Interviewer: The target is large ribosomal subunit protein mL49 from Mucoromycotina.

Target sequence: MLRSIISSGLIKRSFSSAKEPAYVVARTSNQSLPVYSEIKNGGTQQLTIIRRIQGDAEALKTEMAALFPDAPKNHIKVNPTNNHIIIKGLYVNELKQWLANKGF

Starting nanobody, numbered sequentially along the chain: QVQLQESGGGLVQAGGSLRLSCAASEHIFNNYNMGWFRQAPGKEREFVAAIFPRIDVTYYADSVKGRFTISRDNAKRTQYLQMSSLKPEDTAVYYCAALRDISYERFMENPDYWGQGTQVTVSS

Predicted starting complex, target first:
Amino acid sequence: MLRSIISSGLIKRSFSSAKEPAYVVARTSNQSLPVYSEIKNGGTQQLTIIRRIQGDAEALKTEMAALFPDAPKNHIKVNPTNNHIIIKGLYVNELKQWLANKGF
Amino acid sequence: QVQLQESGGGLVQAGGSLRLSCAASEHIFNNYNMGWFRQAPGKEREFVAAIFPRIDVTYYADSVKGRFTISRDNAKRTQYLQMSSLKPEDTAVYYCAALRDISYERFMENPDYWGQGTQVTVSS
């Protein structure tokens, strides 16, 4: 297989060796992306939760940080017990679309 | 001081085409989500289309889907609204808008920046 390649109409990026992805976000049985809102403290604490992350959730967090360039460092957290990502604010639909566009 | 500048408005016959441009400062173009609203006389301002580059999403209002196409030219720091199959109800002042945050709801409610608007008039 040639690596030379292959322009936008012809090909994908150059070949990598067969590397597994760092993470996968697995859809639910209803084929929905597992992104949920959580609202606490009478509405003053608003969170977005990403579940069903297989693999390196810290890698996903790092990619997501680029979506929020002005946010404080603790704006996105990985819960190491359940491998969920927690984001401050309500971004359910936006993150579902972003994950879908990444191929999940 | 001017962060967004619209151009390309004018008078066009129904069924015709027109391309609007929104030139943006380098900071806005590279770091903000951008889109278009319009306001007809006596009506509330309504959303038309937007590109949110950081999440790689493009949005269209139902009333313009299939007729309008939004796009970007990075070299010119310009966002375009290609309007086709124009109808008299598309007559409005068209405004470019920008928002730093990725929230669609915040874009709809209160963008950070507005252009001054460009008039589009579609005659029957």

Designer: All structures and outcomes here are computed predictions, and real binding may differ.

Interviewer: What do Ile102→Leu, Ser103→Lys, Glu105→Asp and Arg106→Phe do together in the binder's CDR3?

Designer: The variant is predicted to bind much worse and cannot be placed reliably. In the parent, here the starting design, Ile102 rests against the target's Leu67, Phe68 and Tyr91, and Ser103 against Tyr91; the other two only graze the target. Bulky lysine may crowd Tyr91, but no replacement can be singled out.

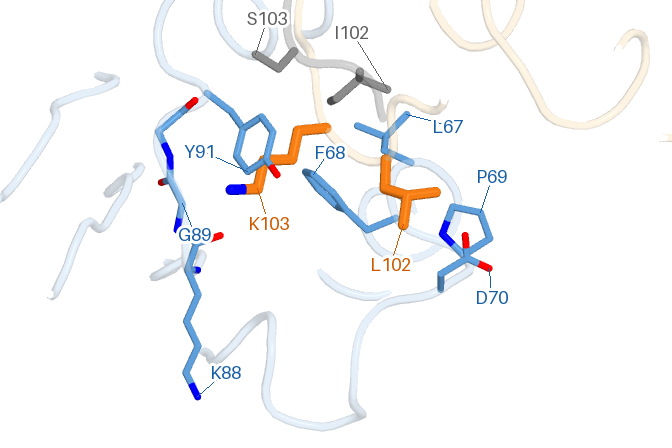
Ile102→Leu and Ser103→Lys overlaid on the parent's pose near Leu67, Phe68 and Tyr91, with old side chains gray, new ones orange and target residues blue. Here and below, any dashes link polar atoms that lie close in one sampled model; the discussion ignores those that don't recur across predictions.

Interviewer: What about Met108→Arg, also in CDR3?

Designer: It is predicted to be harmless, with no advantage, so the parent stays. Neither side chain holds a contact with the target, although the binder's Arg100 now meets the target's Pro69.

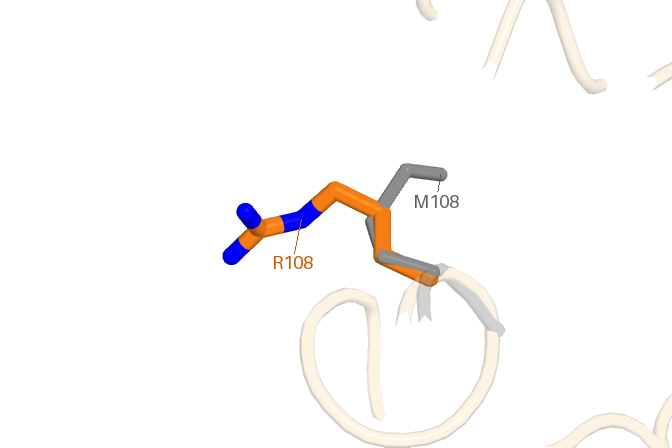
Met108→Arg, with no target residue close enough to draw.

Interviewer: And Arg54→Leu, Ile55→Leu and Asp56→Gly in CDR2, with Asp101→Thr in CDR3?

Designer: That set is predicted to be very harmful. Leu54 still touches the target's Leu67, but loses arginine's hydrogen bond to that backbone and its contact with Pro69. Thr101 gives up the bond and packing with the target's Tyr91. Positions 55 and 56 keep their contacts and new ones appear, including a bond from the binder's Tyr59 to Gln97, but the losses apparently outweigh them.

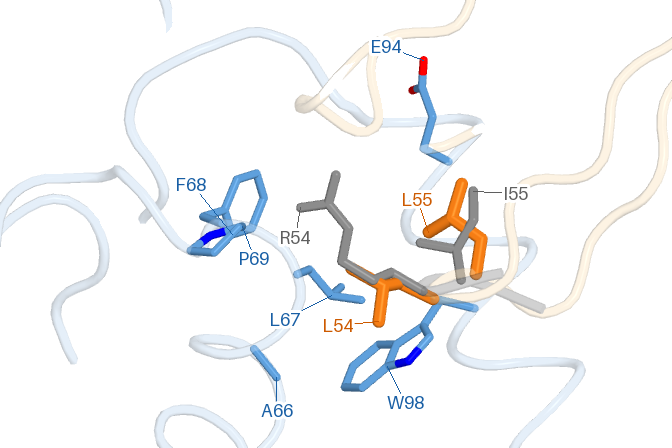
Arg54→Leu and Ile55→Leu beside the target's Leu67, Pro69, Glu94 and Trp98.

Interviewer: How do Ser103→Thr and Tyr104→His fare in CDR3?

Designer: The pair is predicted to bind much worse. The parent's Ser103 lies against the target's Tyr91, and Tyr104 forms a backbone hydrogen bond with Glu94, but the variant has no dependable pose. Either branching at 103 or a smaller, more polar ring at 104 could be responsible.

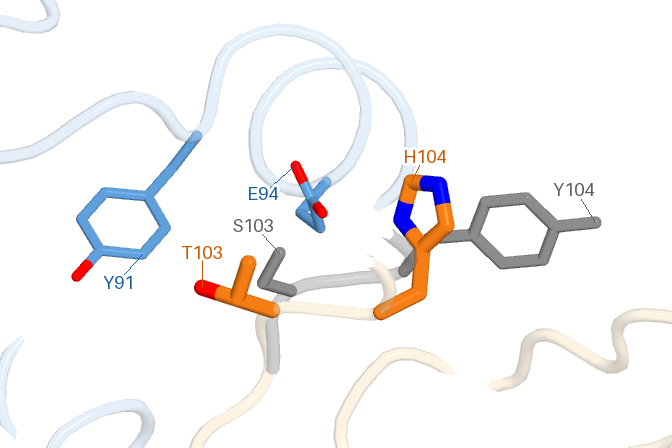
Ser103→Thr and Tyr104→His near the target's Tyr91 and Glu94.

Interviewer: Suppose Val57→Thr in CDR2 comes with Tyr104→Ile?

Designer: Binding is predicted to be worse. Thr57 meets the target's Gln97 as valine does, and Ile104 keeps the backbone bond to Glu94, so the contacts don't explain the drop.

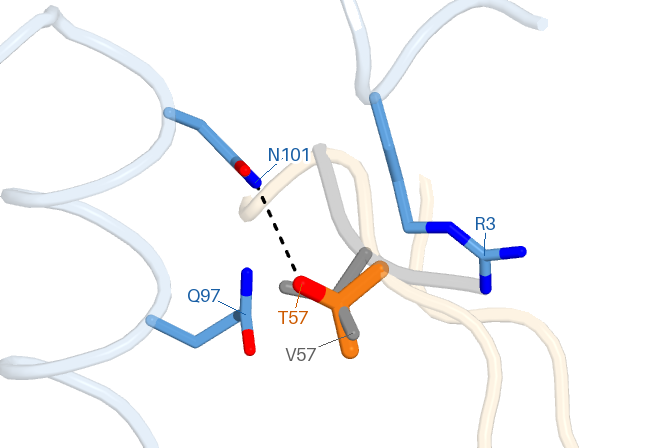
Val57→Thr near the target's Gln97 and Asn101.

Interviewer: And Tyr104→Ile with Ile55→Leu?

Designer: This too is predicted to bind worse. Leu55 covers the target's Leu67, Glu94 and Trp98 just as isoleucine does, and the backbone bond at 104 survives. Both variants share Ile104, which suggests, without proving, that losing the aromatic ring is costly.

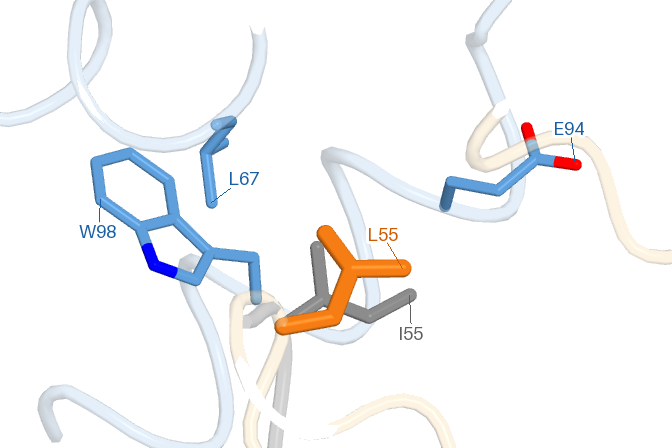
Ile55→Leu against the target's Leu67, Glu94 and Trp98.

Interviewer: What comes of Tyr59→Leu in CDR2 and Ile102→Val in CDR3?

Designer: They are predicted to leave binding about the same, and the parent stays. Position 59 loses its faint touch on the target's Glu94 and Gln97. The shorter Val102 keeps Phe68 and Tyr91 but no longer reaches Leu67. Meanwhile the binder's Tyr104 settles against Asn93 and Glu94, perhaps compensating.

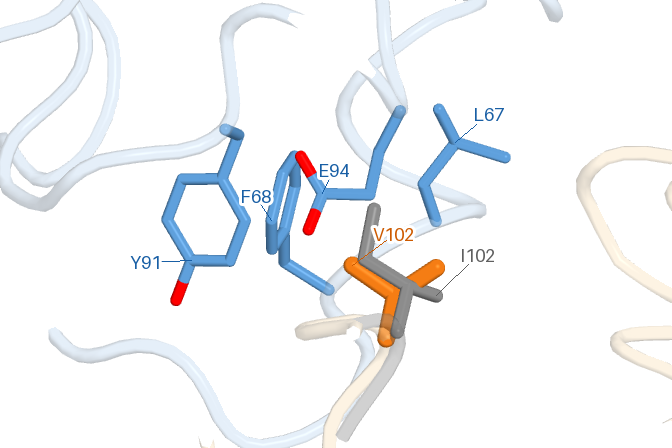
Ile102→Val near the target's Leu67, Phe68 and Tyr91.

Interviewer: What does Glu109→Arg do in CDR3?

Designer: The charge reversal is predicted to be harmless but no help, and is not kept. Neither residue engages the target, though the binder's Arg100 gains packing against Pro69 and Asp70.

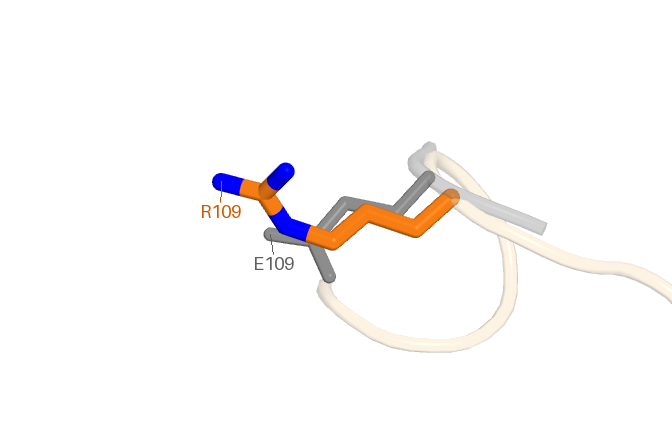
Glu109→Arg, with no target residue close enough to draw.

Interviewer: And Glu109→Arg alongside Tyr59→Asp, Tyr104→Phe and Arg106→Glu?

Designer: This variant is predicted to bind better and becomes the parent. Phe104 keeps the backbone bond to the target's Glu94 and also lies against the helical residues Asn93, Glu94 and Gln97. Positions 59 and 106 lose their marginal contacts, and 109 still has none. A ring without its hydroxyl may sit more snugly on the helix, but the gain belongs to the whole set.

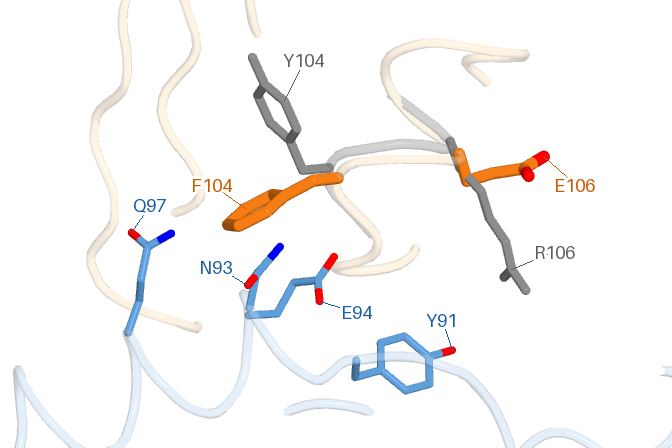
Tyr104→Phe and Arg106→Glu near the target's Tyr91, Asn93, Glu94 and Gln97.

Interviewer: What happens with Ile55→Met in CDR2 and Ser103→Gly in CDR3?

Designer: They are predicted to be very harmful, leaving the binder's placement uncertain. The parent's Ile55 fits against the target's Leu67, Glu94 and Trp98, with a backbone bond to Asn101, while Ser103 touches Tyr91. Methionine is more flexible, and glycine removes a side chain and may loosen the loop; either could matter.

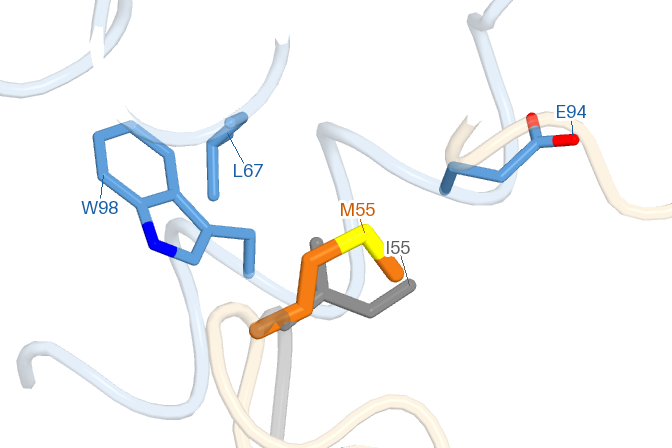
Ile55→Met near the target's Leu67, Glu94 and Trp98.

Interviewer: How about Phe104→Asn alone?

Designer: It is predicted to bind much worse, with no trustworthy pose. Asparagine has the same backbone for bonding to the target's Glu94, so the likely loss is the broad ring lying across Asn93, Glu94 and Gln97. Even polar residues offer carbon surfaces, which a small amide would cover poorly.

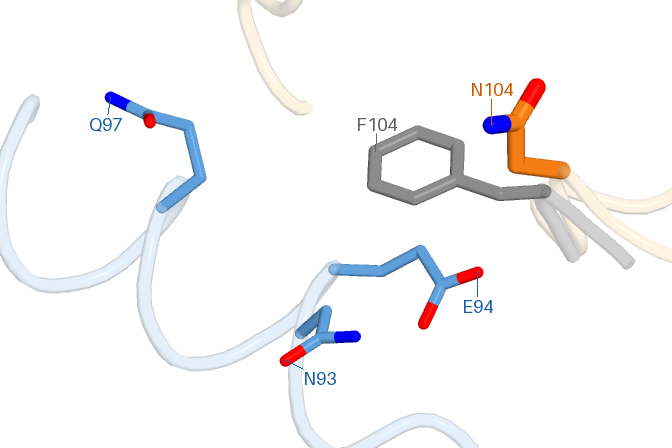
Phe104→Asn beside the target's Asn93, Glu94 and Gln97.

Interviewer: Take Arg54→Leu, Ile55→Tyr and Asp56→Asn, with Phe104→Thr.

Designer: Much worse binding is predicted, and no clear arrangement emerges. Leucine cannot supply arginine's bond to the target's Leu67, tyrosine may be too large beside Trp98, and threonine lacks the ring at 104. Asn56 also removes a charge beside the target's Asn101. Their separate effects are unknown.

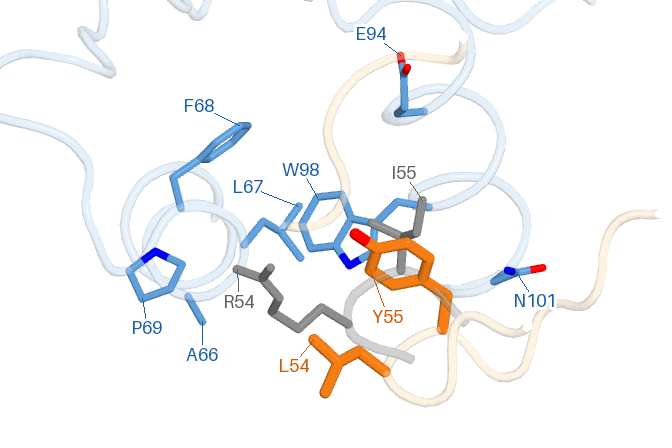
Arg54→Leu and Ile55→Tyr overlaid on the parent's pose near the target's Leu67, Pro69 and Trp98.

Interviewer: And Arg54→Lys and Val57→His in CDR2, with Arg100→Pro and Phe104→Tyr in CDR3?

Designer: These are predicted to be very harmful, again without a reliable pose. Proline cannot form Arg100's salt bridge with the target's Asp70 and may bend the loop. Lysine could miss the Leu67 backbone, and histidine adds bulk at Gln97. Tyr104 is a less likely cause, since the starting design accommodates it.

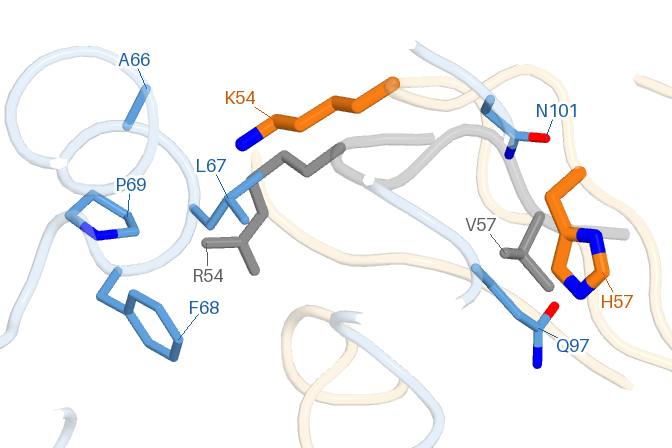
Arg54→Lys and Val57→His overlaid on the parent's pose near the target's Leu67, Pro69 and Gln97.

Interviewer: What of Asn31→Thr in CDR1 and Leu99→His in CDR3?

Designer: The pair is predicted to be helpful and is carried into the new parent. Neither position has a lasting target contact before or after, so the contacts offer no explanation. An effect on loop shape is possible.

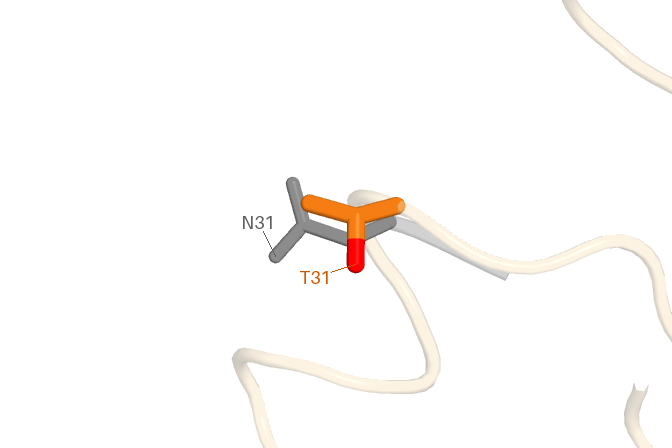
Asn31→Thr, with no target residue close enough to draw.

Interviewer: How does Ile102→Leu do by itself?

Designer: It is predicted to bind worse. Leucine keeps the target's Phe68 and Tyr91 and adds Glu94, but the binder's Phe104 comes away from Asn93 and Gln97. Moving the side chain's branch point may displace that nearby ring, which would fit valine, branched like isoleucine, being tolerated earlier.

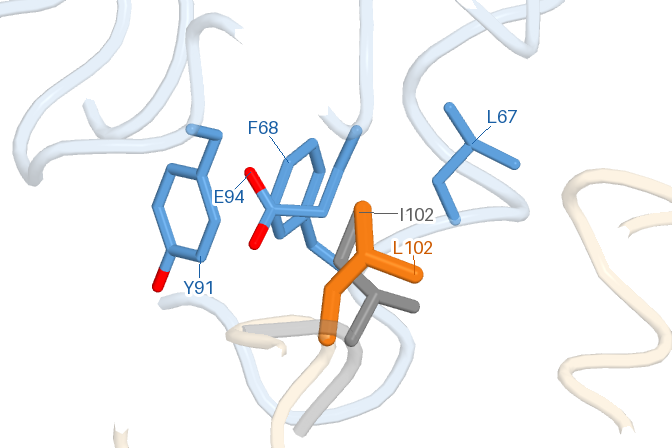
Ile102→Leu among the target's Leu67, Phe68, Tyr91 and Glu94.

Interviewer: What about Met34→Ile in CDR1 with Asp101→Ser in CDR3?

Designer: Together they are predicted to make little difference, so the parent stays. Asp101 hydrogen bonds to the target's Tyr91 and rests against it, whereas serine only brushes it. Position 34 is away from the target either way.

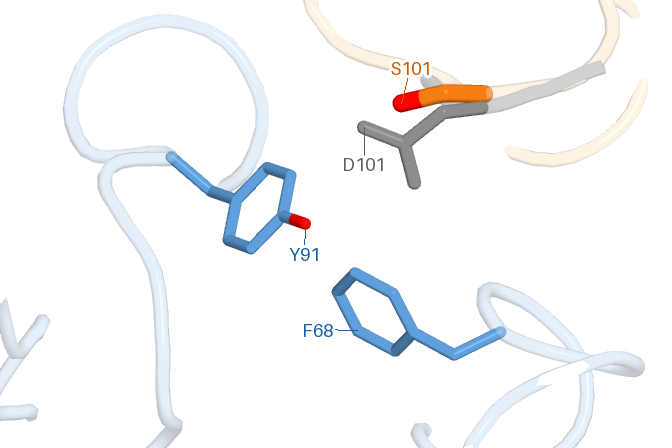
Asp101→Ser near the target's Phe68 and Tyr91.

Interviewer: And Met34→Ile alone?

Designer: That variant is predicted to bind better and becomes the parent. Ile34 has no target contact to explain this; the position usually faces a nanobody's core, so it may steady the loops. The comparison also suggests that Asp101→Ser cancels this benefit by giving up the bond to Tyr91.

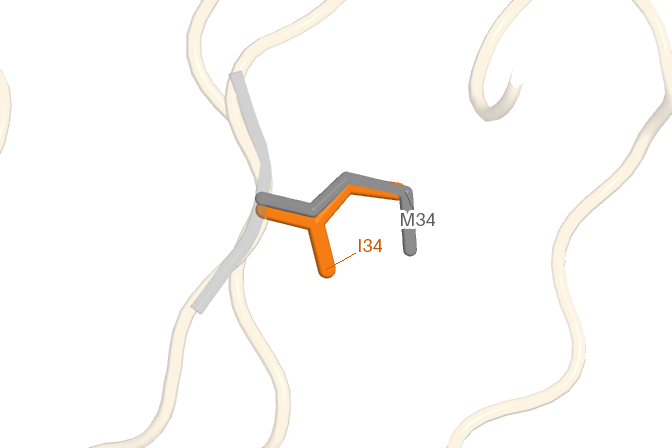
Met34→Ile, with no target residue close enough to draw.

Interviewer: Which design is best overall?

Designer: That last one, which has a confidently modelled interface and is predicted to bind much better than the start. It carries Asn31→Thr, Met34→Ile, Tyr59→Asp, Leu99→His, Tyr104→Phe, Arg106→Glu and Glu109→Arg.

Its sequence is: QVQLQESGGGLVQAGGSLRLSCAASEHIFNTYNIGWFRQAPGKEREFVAAIFPRIDVTDYADSVKGRFTISRDNAKRTQYLQMSSLKPEDTAVYYCAAHRDISFEEFMRNPDYWGQGTQVTVSS

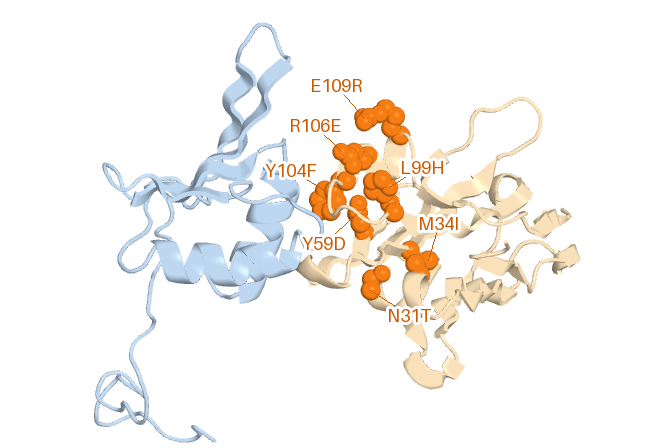
The final complex, with the target pale blue, the binder pale orange and side chains that differ from the start as orange spheres.

Interviewer: So what does this target want from a binder?

Designer: In CDR3, the predictions favor an aromatic ring at 104, phenylalanine in the best design, against the target's Asn93, Glu94 and Gln97. They favor isoleucine at 102 against Phe68 and Tyr91, with valine apparently tolerated, aspartate at 101 bonding to Tyr91, and arginine at 100 pairing with Asp70.

In CDR2, they favor keeping Arg54 for the target's Leu67 backbone, hydrophobic Ile55 against Leu67 and Trp98, compact Val57 against Gln97, and the backbone bonds from 55 and 56 to Asn101. Those side-chain preferences, like those for Arg100 and a small serine at 103, are less certain because the positions change only in combinations.

Away from the interface, the predictions favor Ile34, and Thr31 together with His99. They argue most directly against a small polar residue at 104, leucine at 102, and giving up the hydrogen bond from Asp101.